An exposed stretch of protein strands poses an awkward chemical problem: charged side chains alternate with greasy ones, and a binder must accommodate both while competing with water for the backbone. The site on the acyl-coenzyme A thioesterase THEM4 from Desulfuromonadaceae was of this kind, with a charged loop and a helix alongside. All structures and outcomes here were computed, and none was tested by experiment.

The target sequence: MTNEGLTGVEADGQCFVCGRLNERGLQAVFQVDRDRQQSSCRIALPDGFQGWSDMVHGGILSTLLDEACIYACRSVGEQFVTAELTVKFRKPVHIGDEMEIVGDLLEQRKRLFKARAQIMVGGVVHAEATAKVFALDEKG

The starting nanobody, numbered sequentially along its chain: EVQLVESGGGLVQTGDSLRLSCAASGSIPENFSAAWFRQAPGKQRELVARVFRGGSLYYADFAKVRFTISRDTAKQTVYLQMSSLRPEDTAVYYCAVKEEFEWYWGQGTQVTVSS

Predicted complex (target, then binder):
Amino acid sequence: MTNEGLTGVEADGQCFVCGRLNERGLQAVFQVDRDRQQSSCRIALPDGFQGWSDMVHGGILSTLLDEACIYACRSVGEQFVTAELTVKFRKPVHIGDEMEIVGDLLEQRKRLFKARAQIMVGGVVHAEATAKVFALDEKG
Amino acid sequence: EVQLVESGGGLVQTGDSLRLSCAASGSIPENFSAAWFRQAPGKQRELVARVFRGGSLYYADFAKVRFTISRDTAKQTVYLQMSSLRPEDTAVYYCAVKEEFEWYWGQGTQVTVSS
Repeated sequence: MTNEGLTGVEADGQCFVCGRLNERGLQAVFQVDRDRQQSSCRIALPDGFQGWSDMVHGGILSTLLDEACIYACRSVGEQFVTAELTVKFRKPVHIGDEMEIVGDLLEQRKRLFKARAQIMVGGVVHAEATAKVFALDEKG
Repeated sequence: EVQLVESGGGLVQTGDSLRLSCAASGSIPENFSAAWFRQAPGKQRELVARVFRGGSLYYADFAKVRFTISRDTAKQTVYLQMSSLRPEDTAVYYCAVKEEFEWYWGQGTQVTVSS
């Protein structure tokens, strides 16, 4: 992942998904419920994020699912990296669809975490993922 | 669809122990994820401890030393063993079970710790 050997990462506001300073990104806002150990976000994407005509690119959906998993882990820690993400696309998400995205912490064992996420439109699951996530040492 | 009944609360003195039980009924997985939450007067509900489906455990900082969560999957029951109770542990304690992305809550059981 990084030439720094996973001993440290820093946020600079430029994350493609949640970065407030990234004008080319999605600027998604995730809420973290520390007690429920869950994350959530509601977002609709404008033109420019499609794969096929009028359909949000599957890769873009994958970034949202990955982010939801990471934010779910942040209910119990600060720095995480995704080691594995498995995405299932069930139904298309169209440009302008209101997405409800939920991340959920499934397991934690020392530095290894498992999480899952779903993207829903109108209460119906359109895409979902599971992730293996690794907690980083704060100093290395 | 899932119903939870807590028991074991009561009035105790500082230093006492209590064991809370929560019986779950309805359609839940045998290796269900469960948790105990608490809510003191005027405060928000907070997570005390959780057992994940895979059996790993989580404890809030205030609970790590004094409380133990356990699960009996055959009886569909979750327990919270509390020891060395303090007045600040006074709260309504809620059992919760995780089904998909939703938490299902019991009605709560009052624990009052006098000084």

In the starting model, the binder's CDR2 lay along target residues L105 to R109. CDR3 covered the target's V102, D104 and R116 to Q118, and joined the framework in contacting the loop at D35 and R36. This design was the first lead.

The R50T mutant was predicted to perform far worse than the current lead. In CDR2, R50 had hydrogen-bonded to the target's Q37 and the backbone of L105. Threonine was probably too short to reach them, and the mutant could not be placed reliably.

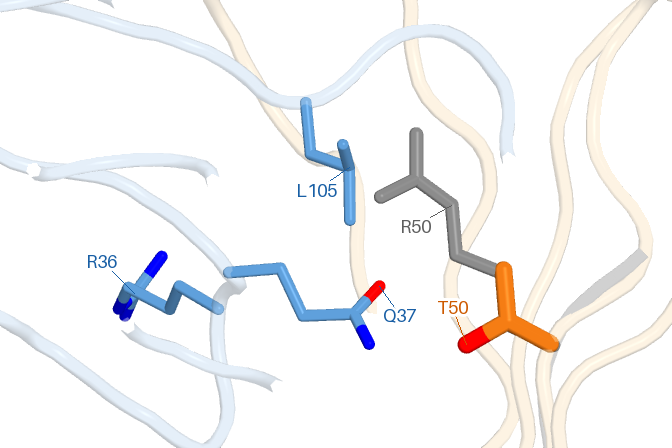
R50T laid onto the earlier pose near target R36, Q37 and L105, with the old side chain gray, the new one orange and target residues blue. The close-ups each come from a single predicted structure, whose polar contacts are dashed; only those that persist from model to model count as bonds in the text.

When F52S, S56F and L57G were introduced into CDR2, predicted binding declined sharply. F52 had rested against target L105 through Q108, S56 had hydrogen-bonded to E107 and the Q108 backbone, and L57 had only grazed Q108. Losing either the ring or the hydroxyl could explain why no convincing complex emerged.

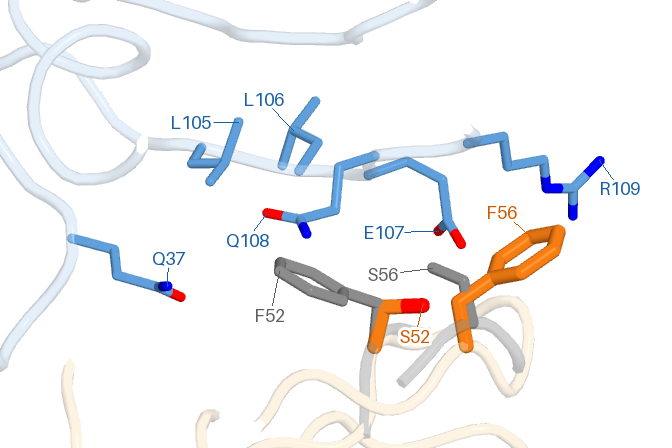
F52S and S56F laid onto the earlier pose beside target L105 to R109.

With Y58L, modelled binding improved greatly, and this mutant became the current lead. The CDR2 tyrosine had leaned on the target's helical V76, whereas leucine met both V76 and Q37. Binder L57 gained a backbone hydrogen bond to Q108, although R50 and W103 lost their bonds to the target backbone and L47 left Q37. A smaller nonpolar side chain may have let CDR2 settle more comfortably.

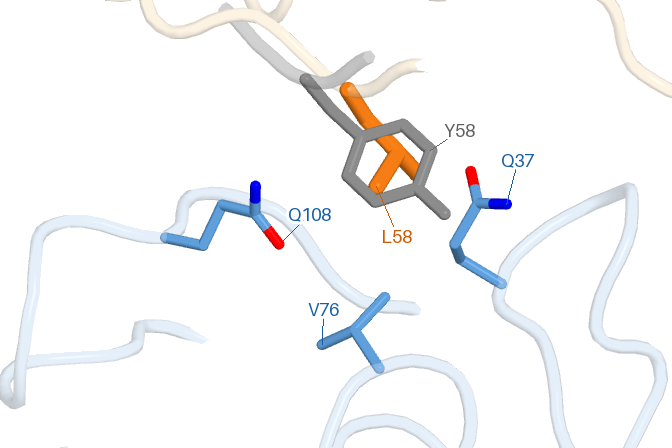
Y58L with target Q37, V76 and Q108.

What R53T did to predicted binding was strengthen it, and the replacement was carried forward. Both arginine and threonine merely brushed the target's E107 from CDR2, so the contacts did not explain the gain.

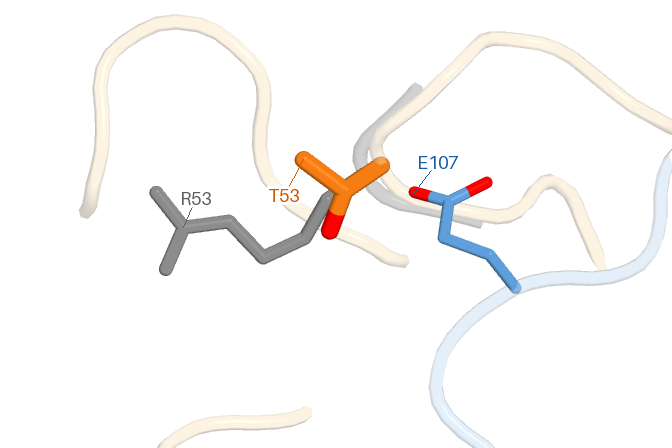
R53T beside target E107.

E99Q, F101W and W103F together, all in CDR3, brought essentially no change in predicted binding and were not kept. Position 99 had no lasting target contact in either form. W101 covered the same patch as phenylalanine, added target G103, and restored a backbone hydrogen bond to Q38 seen in the starting design. F103 still lay against target R36, but framework F37 lost its contact with that arginine.

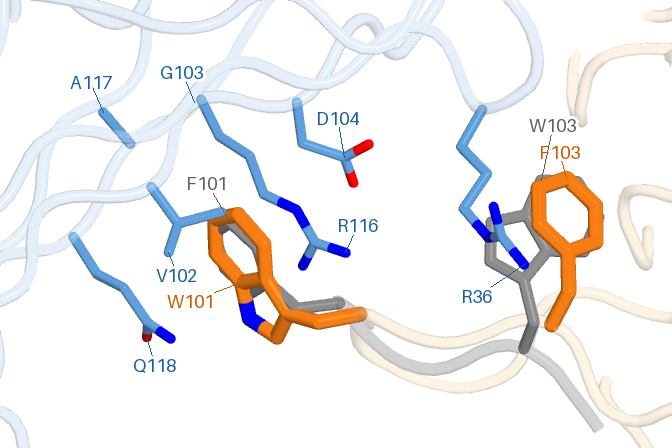
F101W and W103F among target R36, V102 to D104 and R116 to Q118.

In the mutant with W103F alone, the binder's computed hold was far weaker. The smaller ring touched target D35 as well as R36, and binder R50 and K98 found new hydrogen bonds to that loop's backbone. However, framework L47 lost its backbone bond and packing with D35, and F37 lost R36. Those framework contacts may have mattered more, and the previous mutant's other replacements had apparently offset the damage.

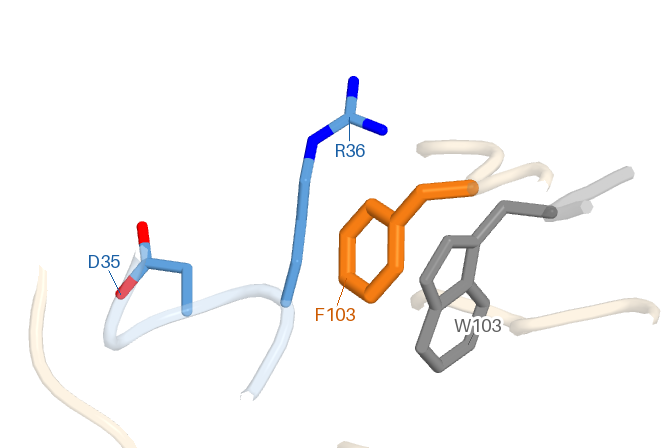
W103F against target D35 and R36.

The mutant combining A34M, F101W and W103F was predicted to outperform the current lead and took its place. W101 again added contact with target G103 and the backbone bond to Q38, while F103 stayed on R36 and binder F37 left it. In CDR1, neither alanine nor methionine engaged the target steadily. These changes matched those of the earlier, neutral combination, so methionine may have helped indirectly, but it was never tried alone.

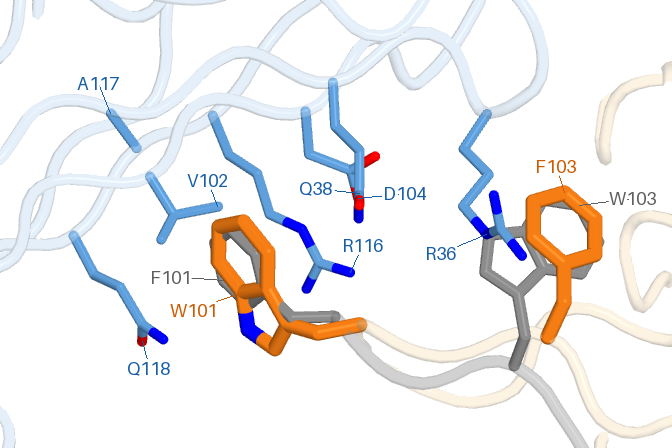
F101W and W103F with target R36, Q38, V102, D104 and R116 to Q118.

When R50I, F52K and E100W were introduced, expected binding fell steeply, and no dependable pose was found. They removed the hydrogen bond from R50 to target Q37, the ring lying on L105 to Q108, and the CDR3 salt bridge from E100 to R116. Any of these losses might have sufficed.

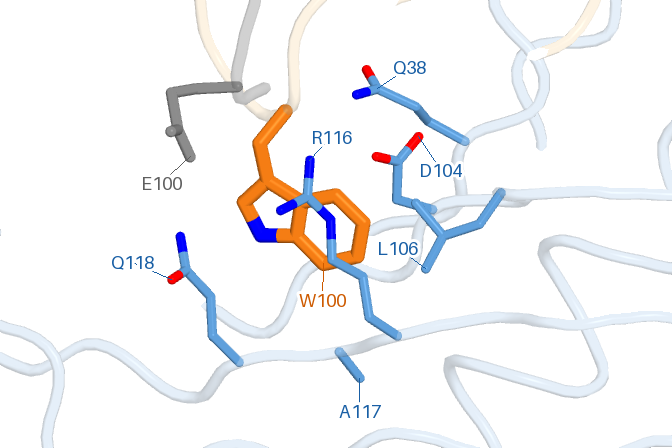
E100W laid onto the earlier pose near target D104, L106 and R116.

With E30R, predicted binding stayed about level, and the current lead was retained. This CDR1 position made no steady target contact with either charge, which probably explained its tolerance.

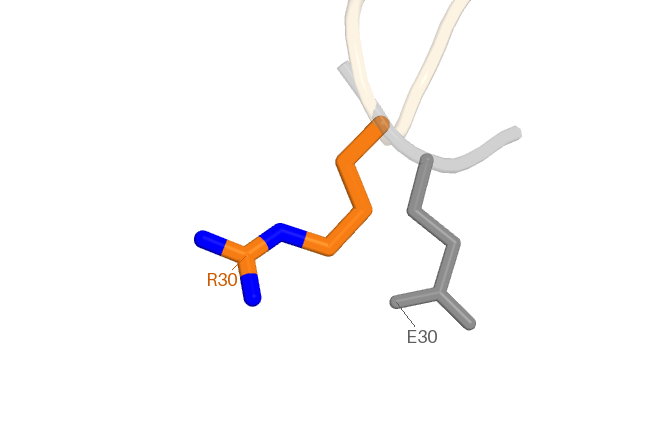
E30R, with no target residue close enough to draw.

E99Q by itself left modelled binding much as it was and was not adopted. Neither side chain engaged the target consistently. This made F101W the likelier reason that W103F had been tolerated in combination.

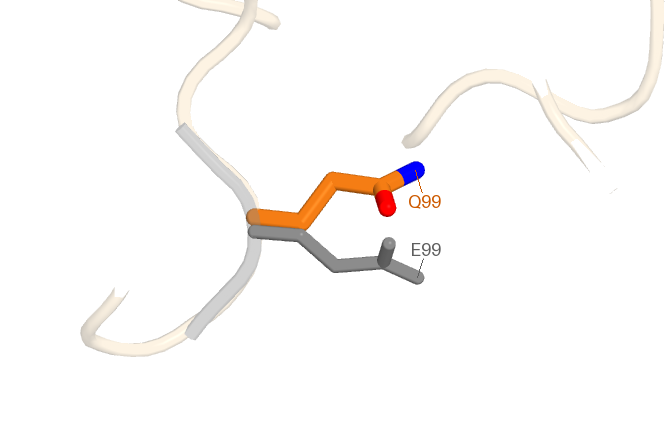
E99Q, with no target residue near enough to show.

R50K, G55R and F103Y gave a much worse predicted binder, with no trustworthy placement. Lysine kept the charge of R50 but lacked the guanidinium group that had bonded to target Q37. Arginine added bulk where G55 had skimmed E107, and tyrosine added a hydroxyl to the ring on R36. Their separate effects remained unknown.

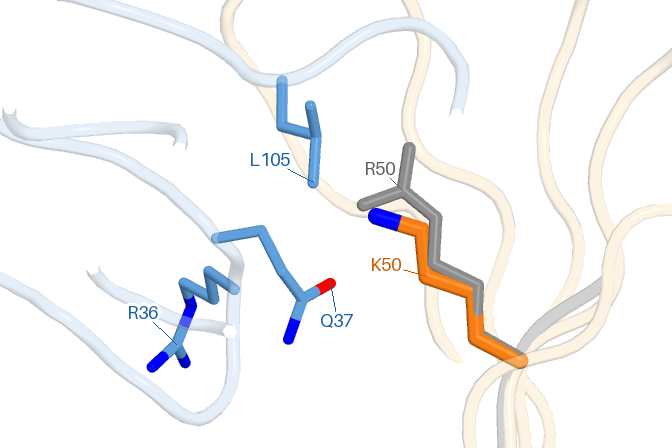
R50K laid onto the earlier pose near target R36, Q37 and L105.

In the K98S mutant, the predicted hold was far weaker, and the binding geometry was uncertain. From CDR3, K98 had formed a salt bridge with target D104 while sitting near the like-charged R116. Serine removed both interactions, suggesting that the attraction had been worth more than the repulsion cost.

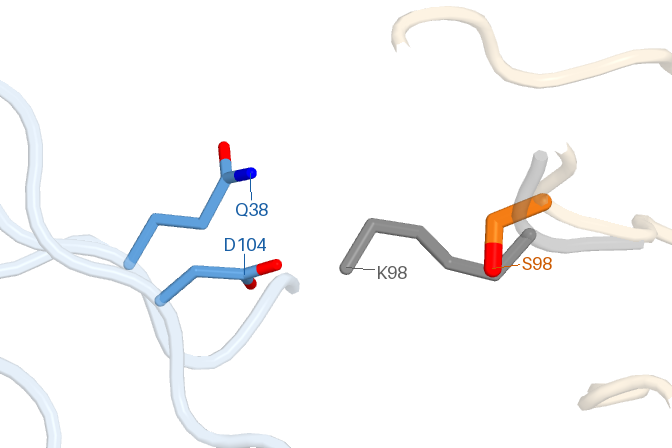
K98S laid onto the earlier pose near target Q38 and D104.

The G55A, S56V and L58F mutant was predicted to fare far worse than the current lead and yielded no credible pose. Valine could not reproduce the hydroxyl bonding of S56 in its contact with target E107 and Q108. Alanine may have constrained the turn at G55, and phenylalanine enlarged the residue against Q37 and V76.

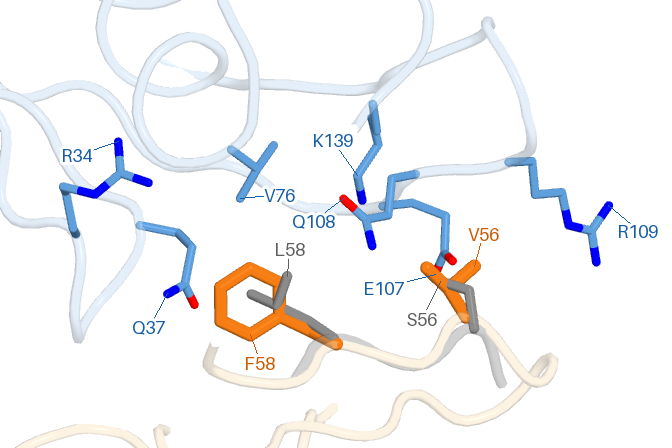
L58F and S56V laid onto the earlier pose near target Q37, V76, E107 and Q108.

When F52T, T53V and F103Q were introduced, computed binding dropped heavily, leaving no reliable complex to inspect. The rings that had covered target L105 to Q108 and R36 both became smaller polar groups. That seemed a likelier cause than the similarly sized replacement at 53, which had scarcely reached E107.

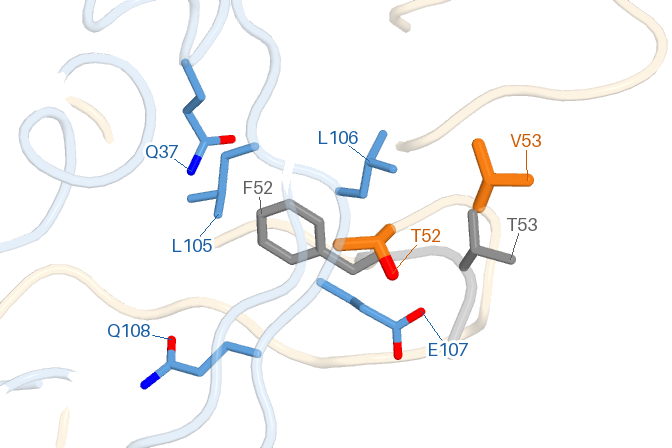
F52T and T53V laid onto the earlier pose beside target Q37 and L105 to Q108.

With F103D, predicted binding deteriorated severely, and the mutant could not be docked with confidence. An acid near target R36 might look attractive, but F103 had been packing against that arginine. Aspartate probably offered too little surface and was costly to strip of water.

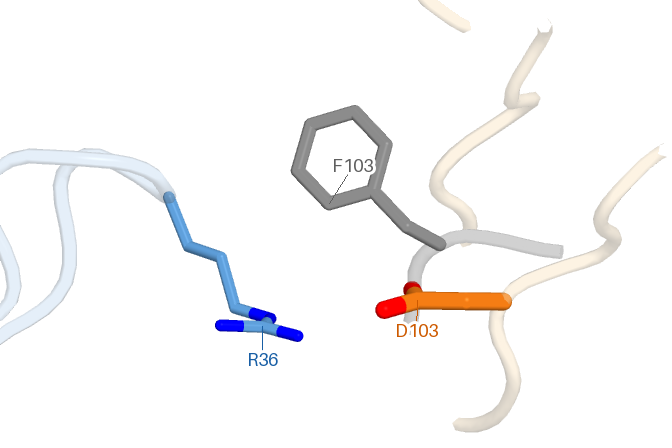
F103D laid onto the earlier pose beside target R36.

L58F alone left expected binding roughly unchanged and was not kept. The ring retained target V76 and traded Q37 for Q108. Binder L47 picked up Q37, while S56 lost its packing on Q108 and W101 its contact with G103. This tolerance pointed to G55A, S56V or both in the earlier collapse.

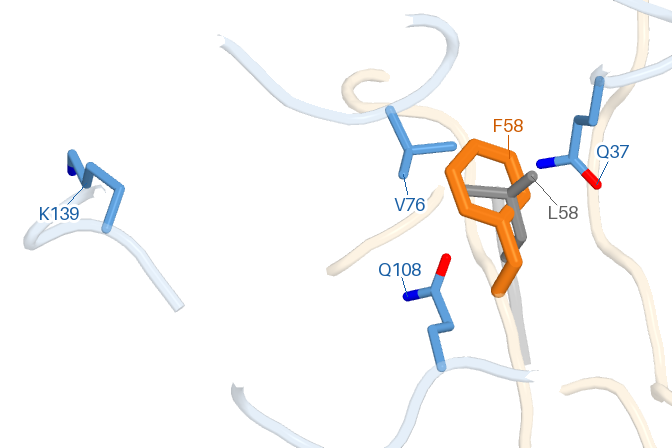
L58F with target Q37, V76, Q108 and K139.

The best design overall carried A34M, R53T, Y58L, F101W and W103F. It was predicted to bind far better than the start, with a confidently modelled interface.

Its sequence: EVQLVESGGGLVQTGDSLRLSCAASGSIPENFSMAWFRQAPGKQRELVARVFTGGSLLYADFAKVRFTISRDTAKQTVYLQMSSLRPEDTAVYYCAVKEEWEFYWGQGTQVTVSS

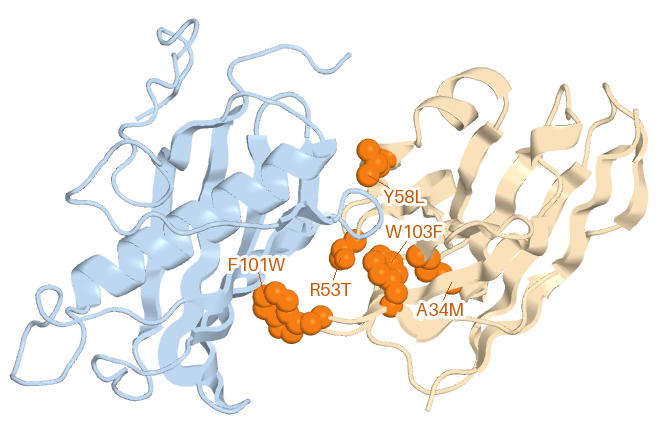
The whole final complex, with the target pale blue, the binder pale orange and side chains differing from the start as orange spheres.

For this target, the predictions favored long polar side chains anchoring broad packing surfaces. The clearest anchors were binder R50, bonding to target Q37, and binder K98, pairing with D104. Binder position 58 did better with leucine, or comparably phenylalanine, than with tyrosine against V76, and position 53 preferred threonine to arginine. Aromatic rings at binder 101 and 103 covered the target's V102 to D104 and R116 to Q118 patch and R36, respectively, with F103 faring well only alongside W101. Binder F52 on L105 to Q108, S56 at E107 and E100 at R116 also looked worth preserving, although they were only replaced in groups.

The predictions argued against shortening R50 or K98, putting an acid at binder 103, stripping the ring or hydroxyl from CDR2, and disturbing framework L47 at target D35. Changing the charge at binder 30 or 99 offered no predicted benefit.